A loop leucine, set just after a proline and within reach of an antibody's heavy chain, was the landmark of this site on the NleG family T3SS effector from Citrobacter braakii. Every structure and every shift in binding described here was computed, and none was checked by measurement.

The target: MICGIYSSAVAASPLERIQNRIDAYSFSVEKAGFPATEEHLTCPITFEVPKIGIFARTSLQSDICCLYDAAALKYLVGQRLAHPLSQEKITISHILHPEQCHFNYEKGHFMISIK

The starting Fv: VH: EVQLVQSGAEVKKPGASVKVSCKASGYTFTRLDMYWVRQAPGQGLEWIGEIYLVLDAANFNEKFKSRATLTVDTSTSTAYLELSSLRSEDTAVYYCARMYRDYYWGQGTLVTVSS VL: DIQMTQSPSSLSASVGDRVTITCKASQNIGFLLAWFQQKPGKAPKGLIRSFGKLQSGVPSRFSGSGSGTDFTLTISSLQPEDFATYYCQQFYSRISTFGQGTKVEIK

Predicted structure:
Amino acid sequence: MICGIYSSAVAASPLERIQNRIDAYSFSVEKAGFPATEEHLTCPITFEVPKIGIFARTSLQSDICCLYDAAALKYLVGQRLAHPLSQEKITISHILHPEQCHFNYEKGHFMISIK
Amino acid sequence: EVQLVQSGAEVKKPGASVKVSCKASGYTFTRLDMYWVRQAPGQGLEWIGEIYLVLDAANFNEKFKSRATLTVDTSTSTAYLELSSLRSEDTAVYYCARMYRDYYWGQGTLVTVSS
Amino acid sequence: DIQMTQSPSSLSASVGDRVTITCKASQNIGFLLAWFQQKPGKAPKGLIRSFGKLQSGVPSRFSGSGSGTDFTLTISSLQPEDFATYYCQQFYSRISTFGQGTKVEIK
Repeated sequence: MICGIYSSAVAASPLERIQNRIDAYSFSVEKAGFPATEEHLTCPITFEVPKIGIFARTSLQSDICCLYDAAALKYLVGQRLAHPLSQEKITISHILHPEQCHFNYEKGHFMISIK
Repeated sequence: EVQLVQSGAEVKKPGASVKVSCKASGYTFTRLDMYWVRQAPGQGLEWIGEIYLVLDAANFNEKFKSRATLTVDTSTSTAYLELSSLRSEDTAVYYCARMYRDYYWGQGTLVTVSS
Repeated sequence: DIQMTQSPSSLSASVGDRVTITCKASQNIGFLLAWFQQKPGKAPKGLIRSFGKLQSGVPSRFSGSGSGTDFTLTISSLQPEDFATYYCQQFYSRISTFGQGTKVEIK
């Protein structure tokens, strides 16, 4: 059985659940070795290539996603700040597993993979 | 060594349109996101709008929304601001700007609108 | 729109002075604020970018602090080349806005 299930007997708040997903899905950008250029690996919030990155939807109205600095995204969630690009409330549905994303060379950005 | 180089000064009559260009160079850009600012003589900085290719969207200061058009030609790494129905109060220096690690600004384009 | 209010509008100072300029946001913008320097007839130049980070090539006498709604630009020891107008800009909102500017003049 998954130990995390029992450790959540005191239910995590909605904000804590989002931050926990960010932590769970975040990764070392250097180790991941994406073939995309530095521009496409640059976080739209910090304007730097993150050491620890997370894929997220910029808007739930689009299949477009970006690589974000995980700490910066967690900060916005913790402060209850909207996503600065879409002005949407950041939800758990915004947070993506790396396997859900691919770089689309024709469009020049990351997209959610269908299937 | 990032540079933003803008087109030359323009003199226009009221009612005309102007199109200012901003060419980005200094490394290979595959995503061009740009925002535009103007400064009337003796005045502060005024945000006009931005274009974000990631969102396939443009955002405008409400003041300019009906008269301004932002476009990007990724094959030439050039962004454009077009402002129509010019008035004398549109006399200003127009700047393009981009964030990539640091803030980079174009040299400015003086647009003079005189009857 | 998020209003950005700078104080003071202008100040007079001498070389060597410590100068403090404030910028107040009408709502919480987190750390998504930048500072720019502009000299007459020139384009703005970045000083402090989001999260209070000093831009490359900017002297260490410049520093930015604050978060939420209250932000401060500090010049620890004013130099002759620092006489200019300074602007803050927020990048949190879809529509970005600038402060009114603070002119730093020679006493």

Binder residues carry HC or LC, for heavy or light chain, and are numbered sequentially along each chain. Unprefixed residues are the target's. That leucine, Leu85, lay against HC Tyr52 and HC Leu55, while the light chain covered the neighbouring Leu81, Ala82 and Pro84. Elsewhere, Glu38, Glu39 and Glu48 met basic binder side chains. Each step was made on the template, meaning the best design so far.

The first step combined HC Leu32Phe, HC Tyr52Leu and HC Leu55Arg, and the interface was predicted to bind far worse. No reliable pose emerged. Position 32 had made no steady contact, but the other swaps replaced both CDR-H2 residues covering Leu85. A smaller side chain and a new charge may have suited that greasy surface poorly, though the swaps could not be judged separately.

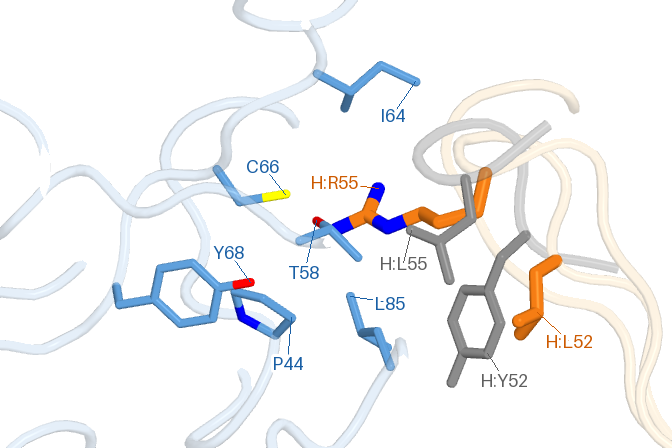
HC Leu55Arg and HC Tyr52Leu near Thr58, Ile64 and Leu85, with old side chains gray, new ones orange and target residues blue. Dashes in these pictures mark polar contacts in a single prediction; the text goes by what most predictions agree on, which may be fewer bonds.

Modelled with the target, the variant carrying HC Arg31Leu, LC Gly30Leu and LC Tyr92Gly seemed a much weaker binder. Its placement was uncertain. Leucine could not reproduce the salt bridge from HC Arg31 to Glu39, nor glycine the packing of LC Tyr92 on Leu81 and Ala82. LC position 30, which had only grazed Tyr75 and Leu81, also gained bulk. Any of these could have contributed.

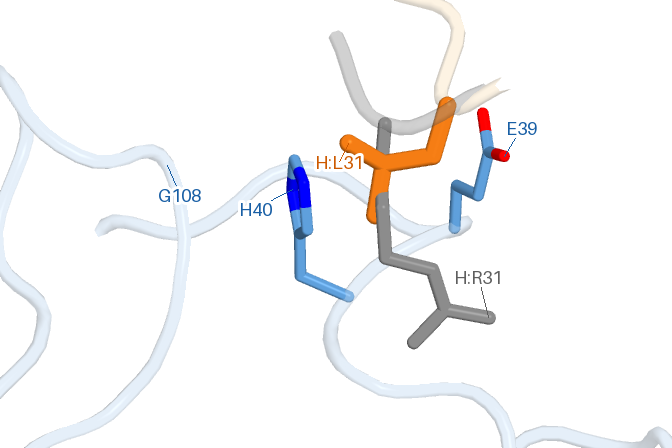
HC Arg31Leu beside Glu39, His40 and Gly108.

Predicted affinity after HC Leu53Pro, HC Arg101Leu and LC Arg94Phe turned out far lower. The complex had no dependable geometry. HC Arg101 had paired with Glu38, and LC Arg94 had hydrogen-bonded to the Ser86 backbone, jobs that hydrocarbon side chains cannot do. The proline, at a position without steady contact, might also have strained CDR-H2.

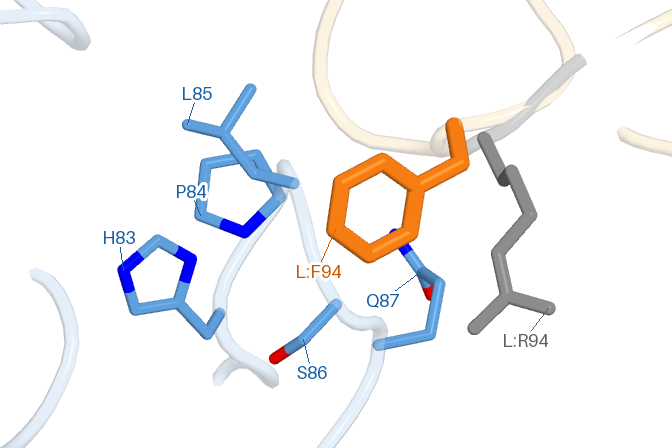
LC Arg94Phe near Ser86 and Gln87, with the variant laid onto the earlier design's pose.

The LC Tyr92Phe variant was computed to be a far weaker binder than the template. This CDR-L3 tyrosine had packed on Leu81 and Ala82, hydrogen-bonded to the Ala82 backbone and reached Gln87 through its own main chain. Phenylalanine lacks only the hydroxyl, so the bond to Ala82 was the likely loss, although no pose was firm enough to show it.

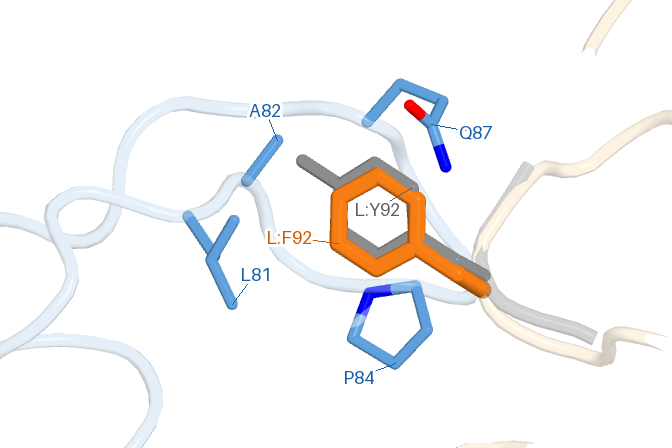
LC Tyr92Phe with Leu81, Ala82, Pro84 and Gln87.

With HC Thr28Tyr, HC Leu55Glu and HC Arg101Thr, the modelled interface bound far worse. It could not be placed with confidence. A carboxylate replaced the leucine packed on Thr58 and Leu85, the partner of Glu38 disappeared, and a large ring replaced a threonine that had brushed Glu39. Burying charge and losing a salt bridge were both plausible costs.

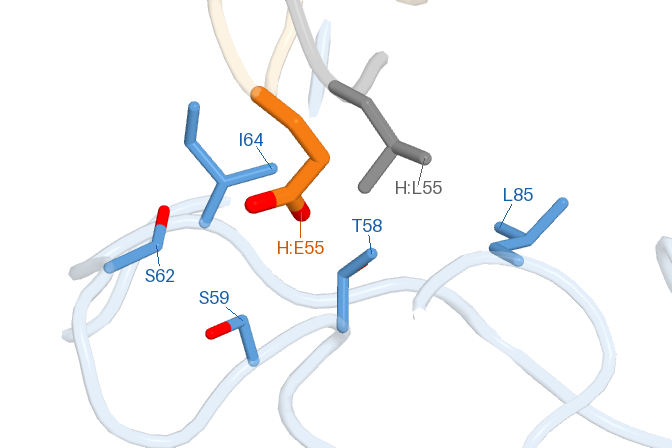
HC Leu55Glu near Thr58, Ile64 and Leu85.

The HC Ala57Leu variant appeared in the model to be a stronger binder, and became the template. The alanine in CDR-H2 had made no steady contact, whereas leucine just reached Leu85, and nearby HC Val54 now packed on His109. The direct contact was light, so the benefit may have come partly from the whole loop settling against the target.

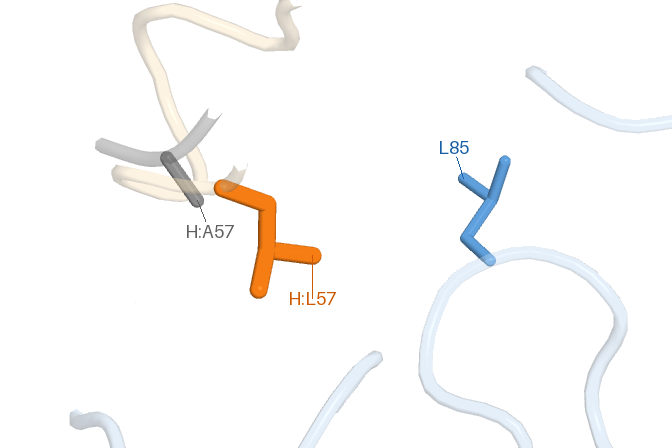
HC Ala57Leu and Leu85.

After HC Tyr100Gly, computed affinity was essentially unchanged, and the template stayed. The CDR-H3 ring had packed on Glu39, while glycine only skimmed Phe47. LC Ser50 gained a hydrogen bond to the Ile45 backbone, but HC Arg31 lost a backbone-mediated bond to Glu39 and LC Phe51 left Ala72. The ring was apparently dispensable.

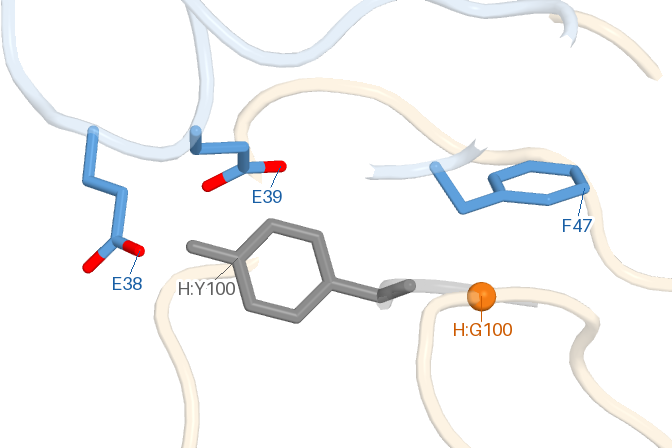
HC Tyr100Gly with Glu38, Glu39 and Phe47.

LC Phe91Pro gave a far weaker predicted binder than the template. The phenylalanine had made only glancing contact with Pro84, too little to explain why the variant had no convincing pose. Proline restricts the backbone, and here it may have distorted CDR-L3 immediately before LC Tyr92.

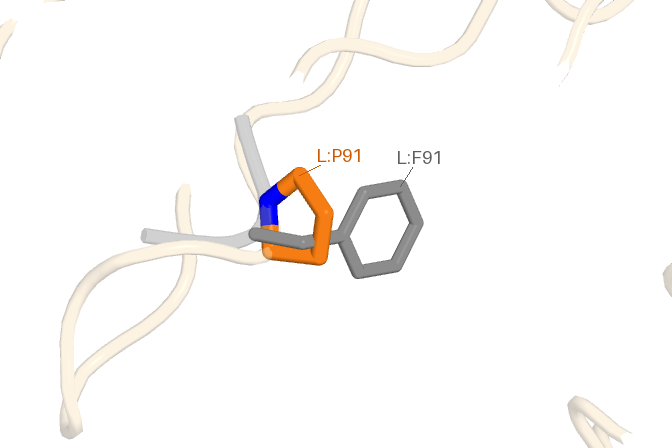
LC Phe91Pro, with no target residue close enough to be drawn.

For HC Leu55Phe, HC Met99Arg and HC Tyr100Gly together, the interface was predicted to bind better, and all were carried forward. The new phenylalanine kept Thr58 and traded Leu85 for Ile64 and Cys66, largely apolar partners well suited to a ring. HC Arg99 only brushed Phe47, where methionine had packed, and the glycine did likewise. LC Arg49 gained a bond to the Thr46 backbone, while Glu39 lost its salt bridge with HC Arg98 and a backbone-mediated bond with HC Arg31. The glycine had been neutral alone, but the shares of the other swaps were not separated.

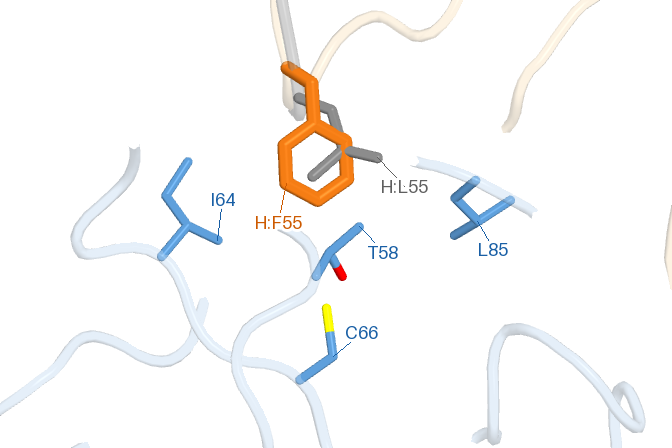
HC Leu55Phe with Thr58, Ile64, Cys66 and Leu85.

On this template, the modelled LC Tyr92Gly variant seemed a weaker binder. The packing on Leu81 and Ala82 and the bonds to Ala82 and Gln87 all went, as did the bond from LC Arg94 to Ser86. Both replacements tried here lacked the hydroxyl, supporting a need for tyrosine. The contacts did not explain why glycine cost less than phenylalanine had on the earlier template.

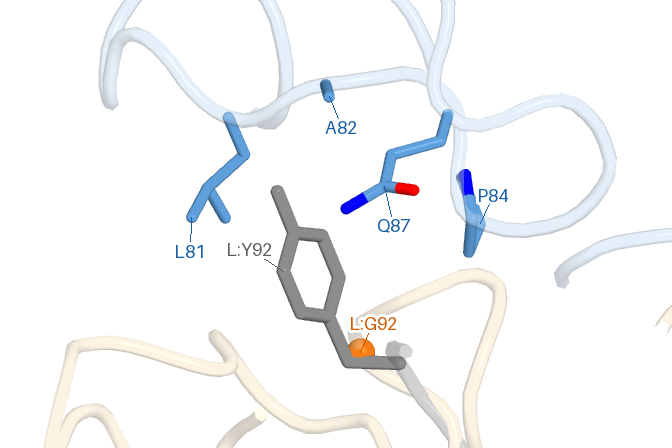
LC Tyr92Gly beside Leu81, Ala82, Pro84 and Gln87.

Affinity following LC Leu32Ile was computed to be lower. Both isomers packed on Pro84 from CDR-L1, so the contacts offered no explanation. Isoleucine branches closer to the backbone, which may have made for a poorer fit against the proline ring.

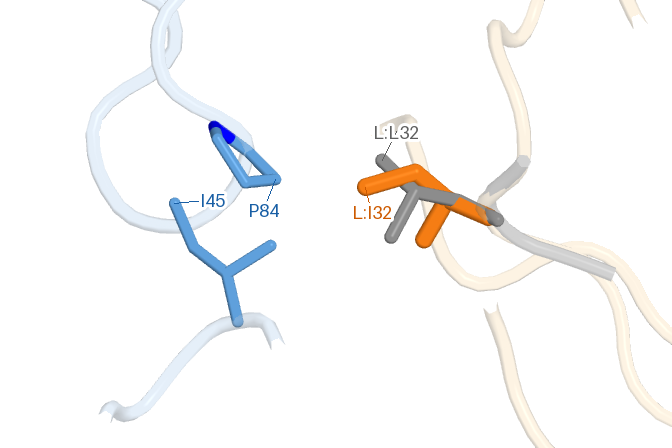
LC Leu32Ile with Ile45 and Pro84.

The LC Arg94Lys variant was predicted to bind much like the template, and was not kept. Lysine preserved the charge and the packing on Gln87 but lost the hydrogen bond to the Ser86 backbone, suggesting that this bond contributed little.

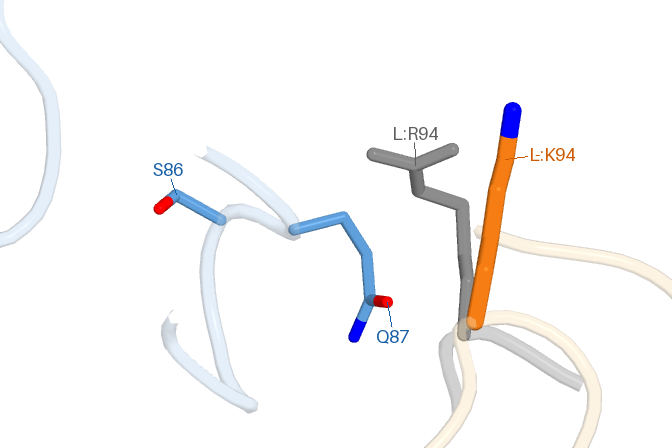
LC Arg94Lys next to Ser86 and Gln87.

With HC Arg31Gln, the computed interface bound worse. In this template the CDR-H1 arginine packed on His40, whereas glutamine lay against Glu39 instead. The shorter, neutral side chain probably gave up useful coverage of the histidine.

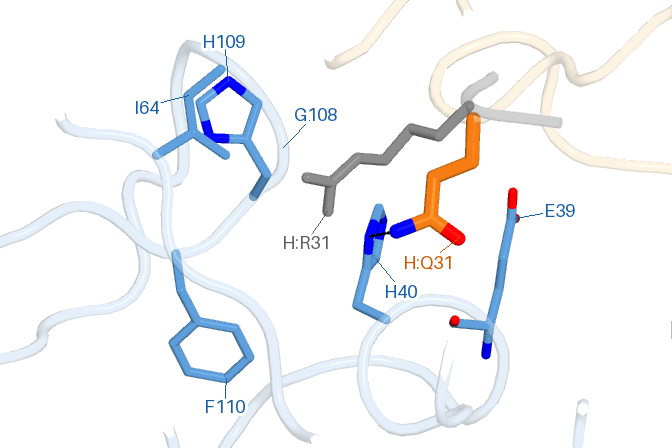
HC Arg31Gln near Glu39, His40, Gly108 and His109.

In the modelled complex, HC Leu32Tyr looked like a stronger binder, and it became the template. Old and new side chains alike only grazed Glu39. The gains came in CDR-H2, where HC Phe55 reached Pro44 and HC Leu57 packed properly on Leu85, so the tyrosine may have acted by repositioning the neighbouring loop. Phenylalanine had been tried here only alongside other swaps, leaving the role of the hydroxyl open.

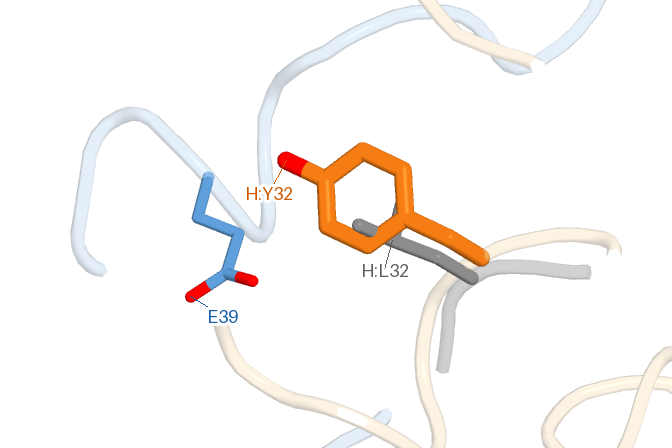
HC Leu32Tyr and Glu39.

Predicted affinity after LC Arg94Lys with LC Ile95Pro came out higher, and both were kept. Lysine packed on Gln87 as arginine had, and added a hydrogen bond to it through the binder's main chain. HC Arg31 also gained a bond to the Glu39 backbone. Neither residue at LC position 95 made steady contact. Since lysine alone had been neutral on an earlier template, the proline may have helped shape CDR-L3, but it was never tried by itself.

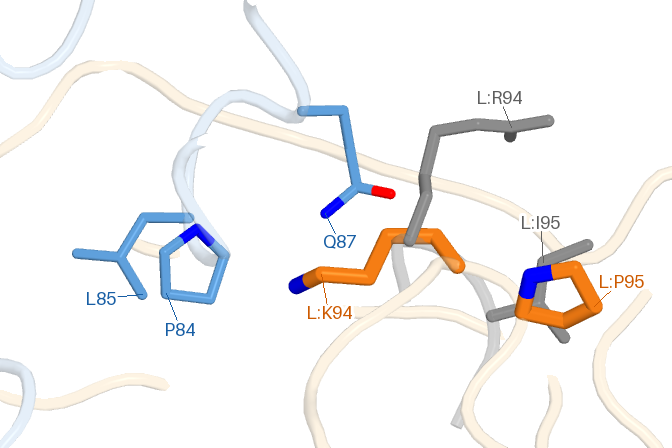
LC Arg94Lys and LC Ile95Pro near Pro84, Leu85 and Gln87.

The HC Arg31Trp variant was computed to be about equal to the template, which was retained. Tryptophan kept the bond to the Glu39 backbone and the packing on Glu39 and His40, and exchanged a bond to the Gly108 backbone for packing on Cys66 and His109. HC Tyr32, HC Leu57 and LC Arg49 gained packing on Glu39, Ser86 and Phe47 respectively, while HC Phe55 left Pro44. These trades seemingly cancelled, and showed that a positive charge was not essential here in the model.

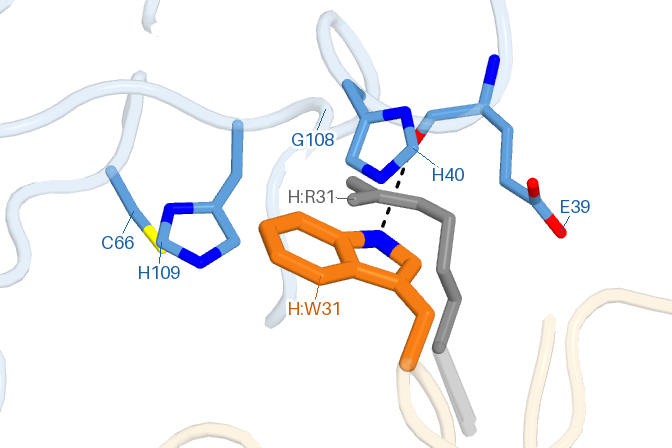
HC Arg31Trp with Glu39, His40, Cys66, Gly108 and His109.

The best design overall carried HC Leu32Tyr, HC Leu55Phe, HC Ala57Leu, HC Met99Arg and HC Tyr100Gly, with LC Arg94Lys and LC Ile95Pro. It was predicted to bind far better than the starting Fv, through a confidently modelled interface.

Its sequence: VH: EVQLVQSGAEVKKPGASVKVSCKASGYTFTRYDMYWVRQAPGQGLEWIGEIYLVFDLANFNEKFKSRATLTVDTSTSTAYLELSSLRSEDTAVYYCARRGRDYYWGQGTLVTVSS VL: DIQMTQSPSSLSASVGDRVTITCKASQNIGFLLAWFQQKPGKAPKGLIRSFGKLQSGVPSRFSGSGSGTDFTLTISSLQPEDFATYYCQQFYSKPSTFGQGTKVEIK

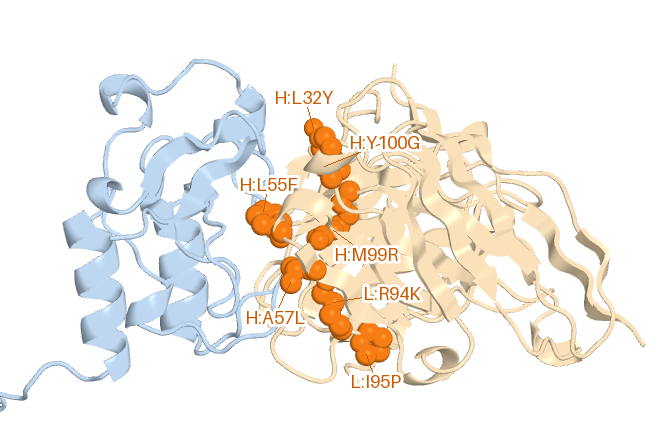
The whole final complex, with the target pale blue, the binder pale orange and side chains that differ from the start as orange spheres.

The predictions favored aromatic and aliphatic cover from CDR-H2: HC Tyr52 and HC Leu57 on Leu85, HC Val54 on His109, and HC Phe55 spanning Pro44, Thr58, Ile64, Cys66 and Leu85, with tyrosine at HC position 32 apparently helping indirectly. On the light chain they favored LC Tyr92, whose ring covered Leu81 and Ala82 while it bonded to the Ala82 backbone, along with LC Leu32 on Pro84 and the Lys94–Pro95 pair in LC beside Gln87. The acidic residues kept basic partners, HC Arg101 for Glu38 and LC Arg49 and LC Lys53 for Glu48, though none of these was tested alone. HC position 31 did best with a large hydrogen-bond donor that reached His40, either arginine or tryptophan, while HC position 100 needed no side chain.

The swaps to avoid, by these predictions, were phenylalanine or glycine at LC 92, proline at LC 91, isoleucine at LC 32 and glutamine at HC 31. Charge at HC 55 and removal of HC Arg101 were also suspect, but only on the evidence of combined swaps.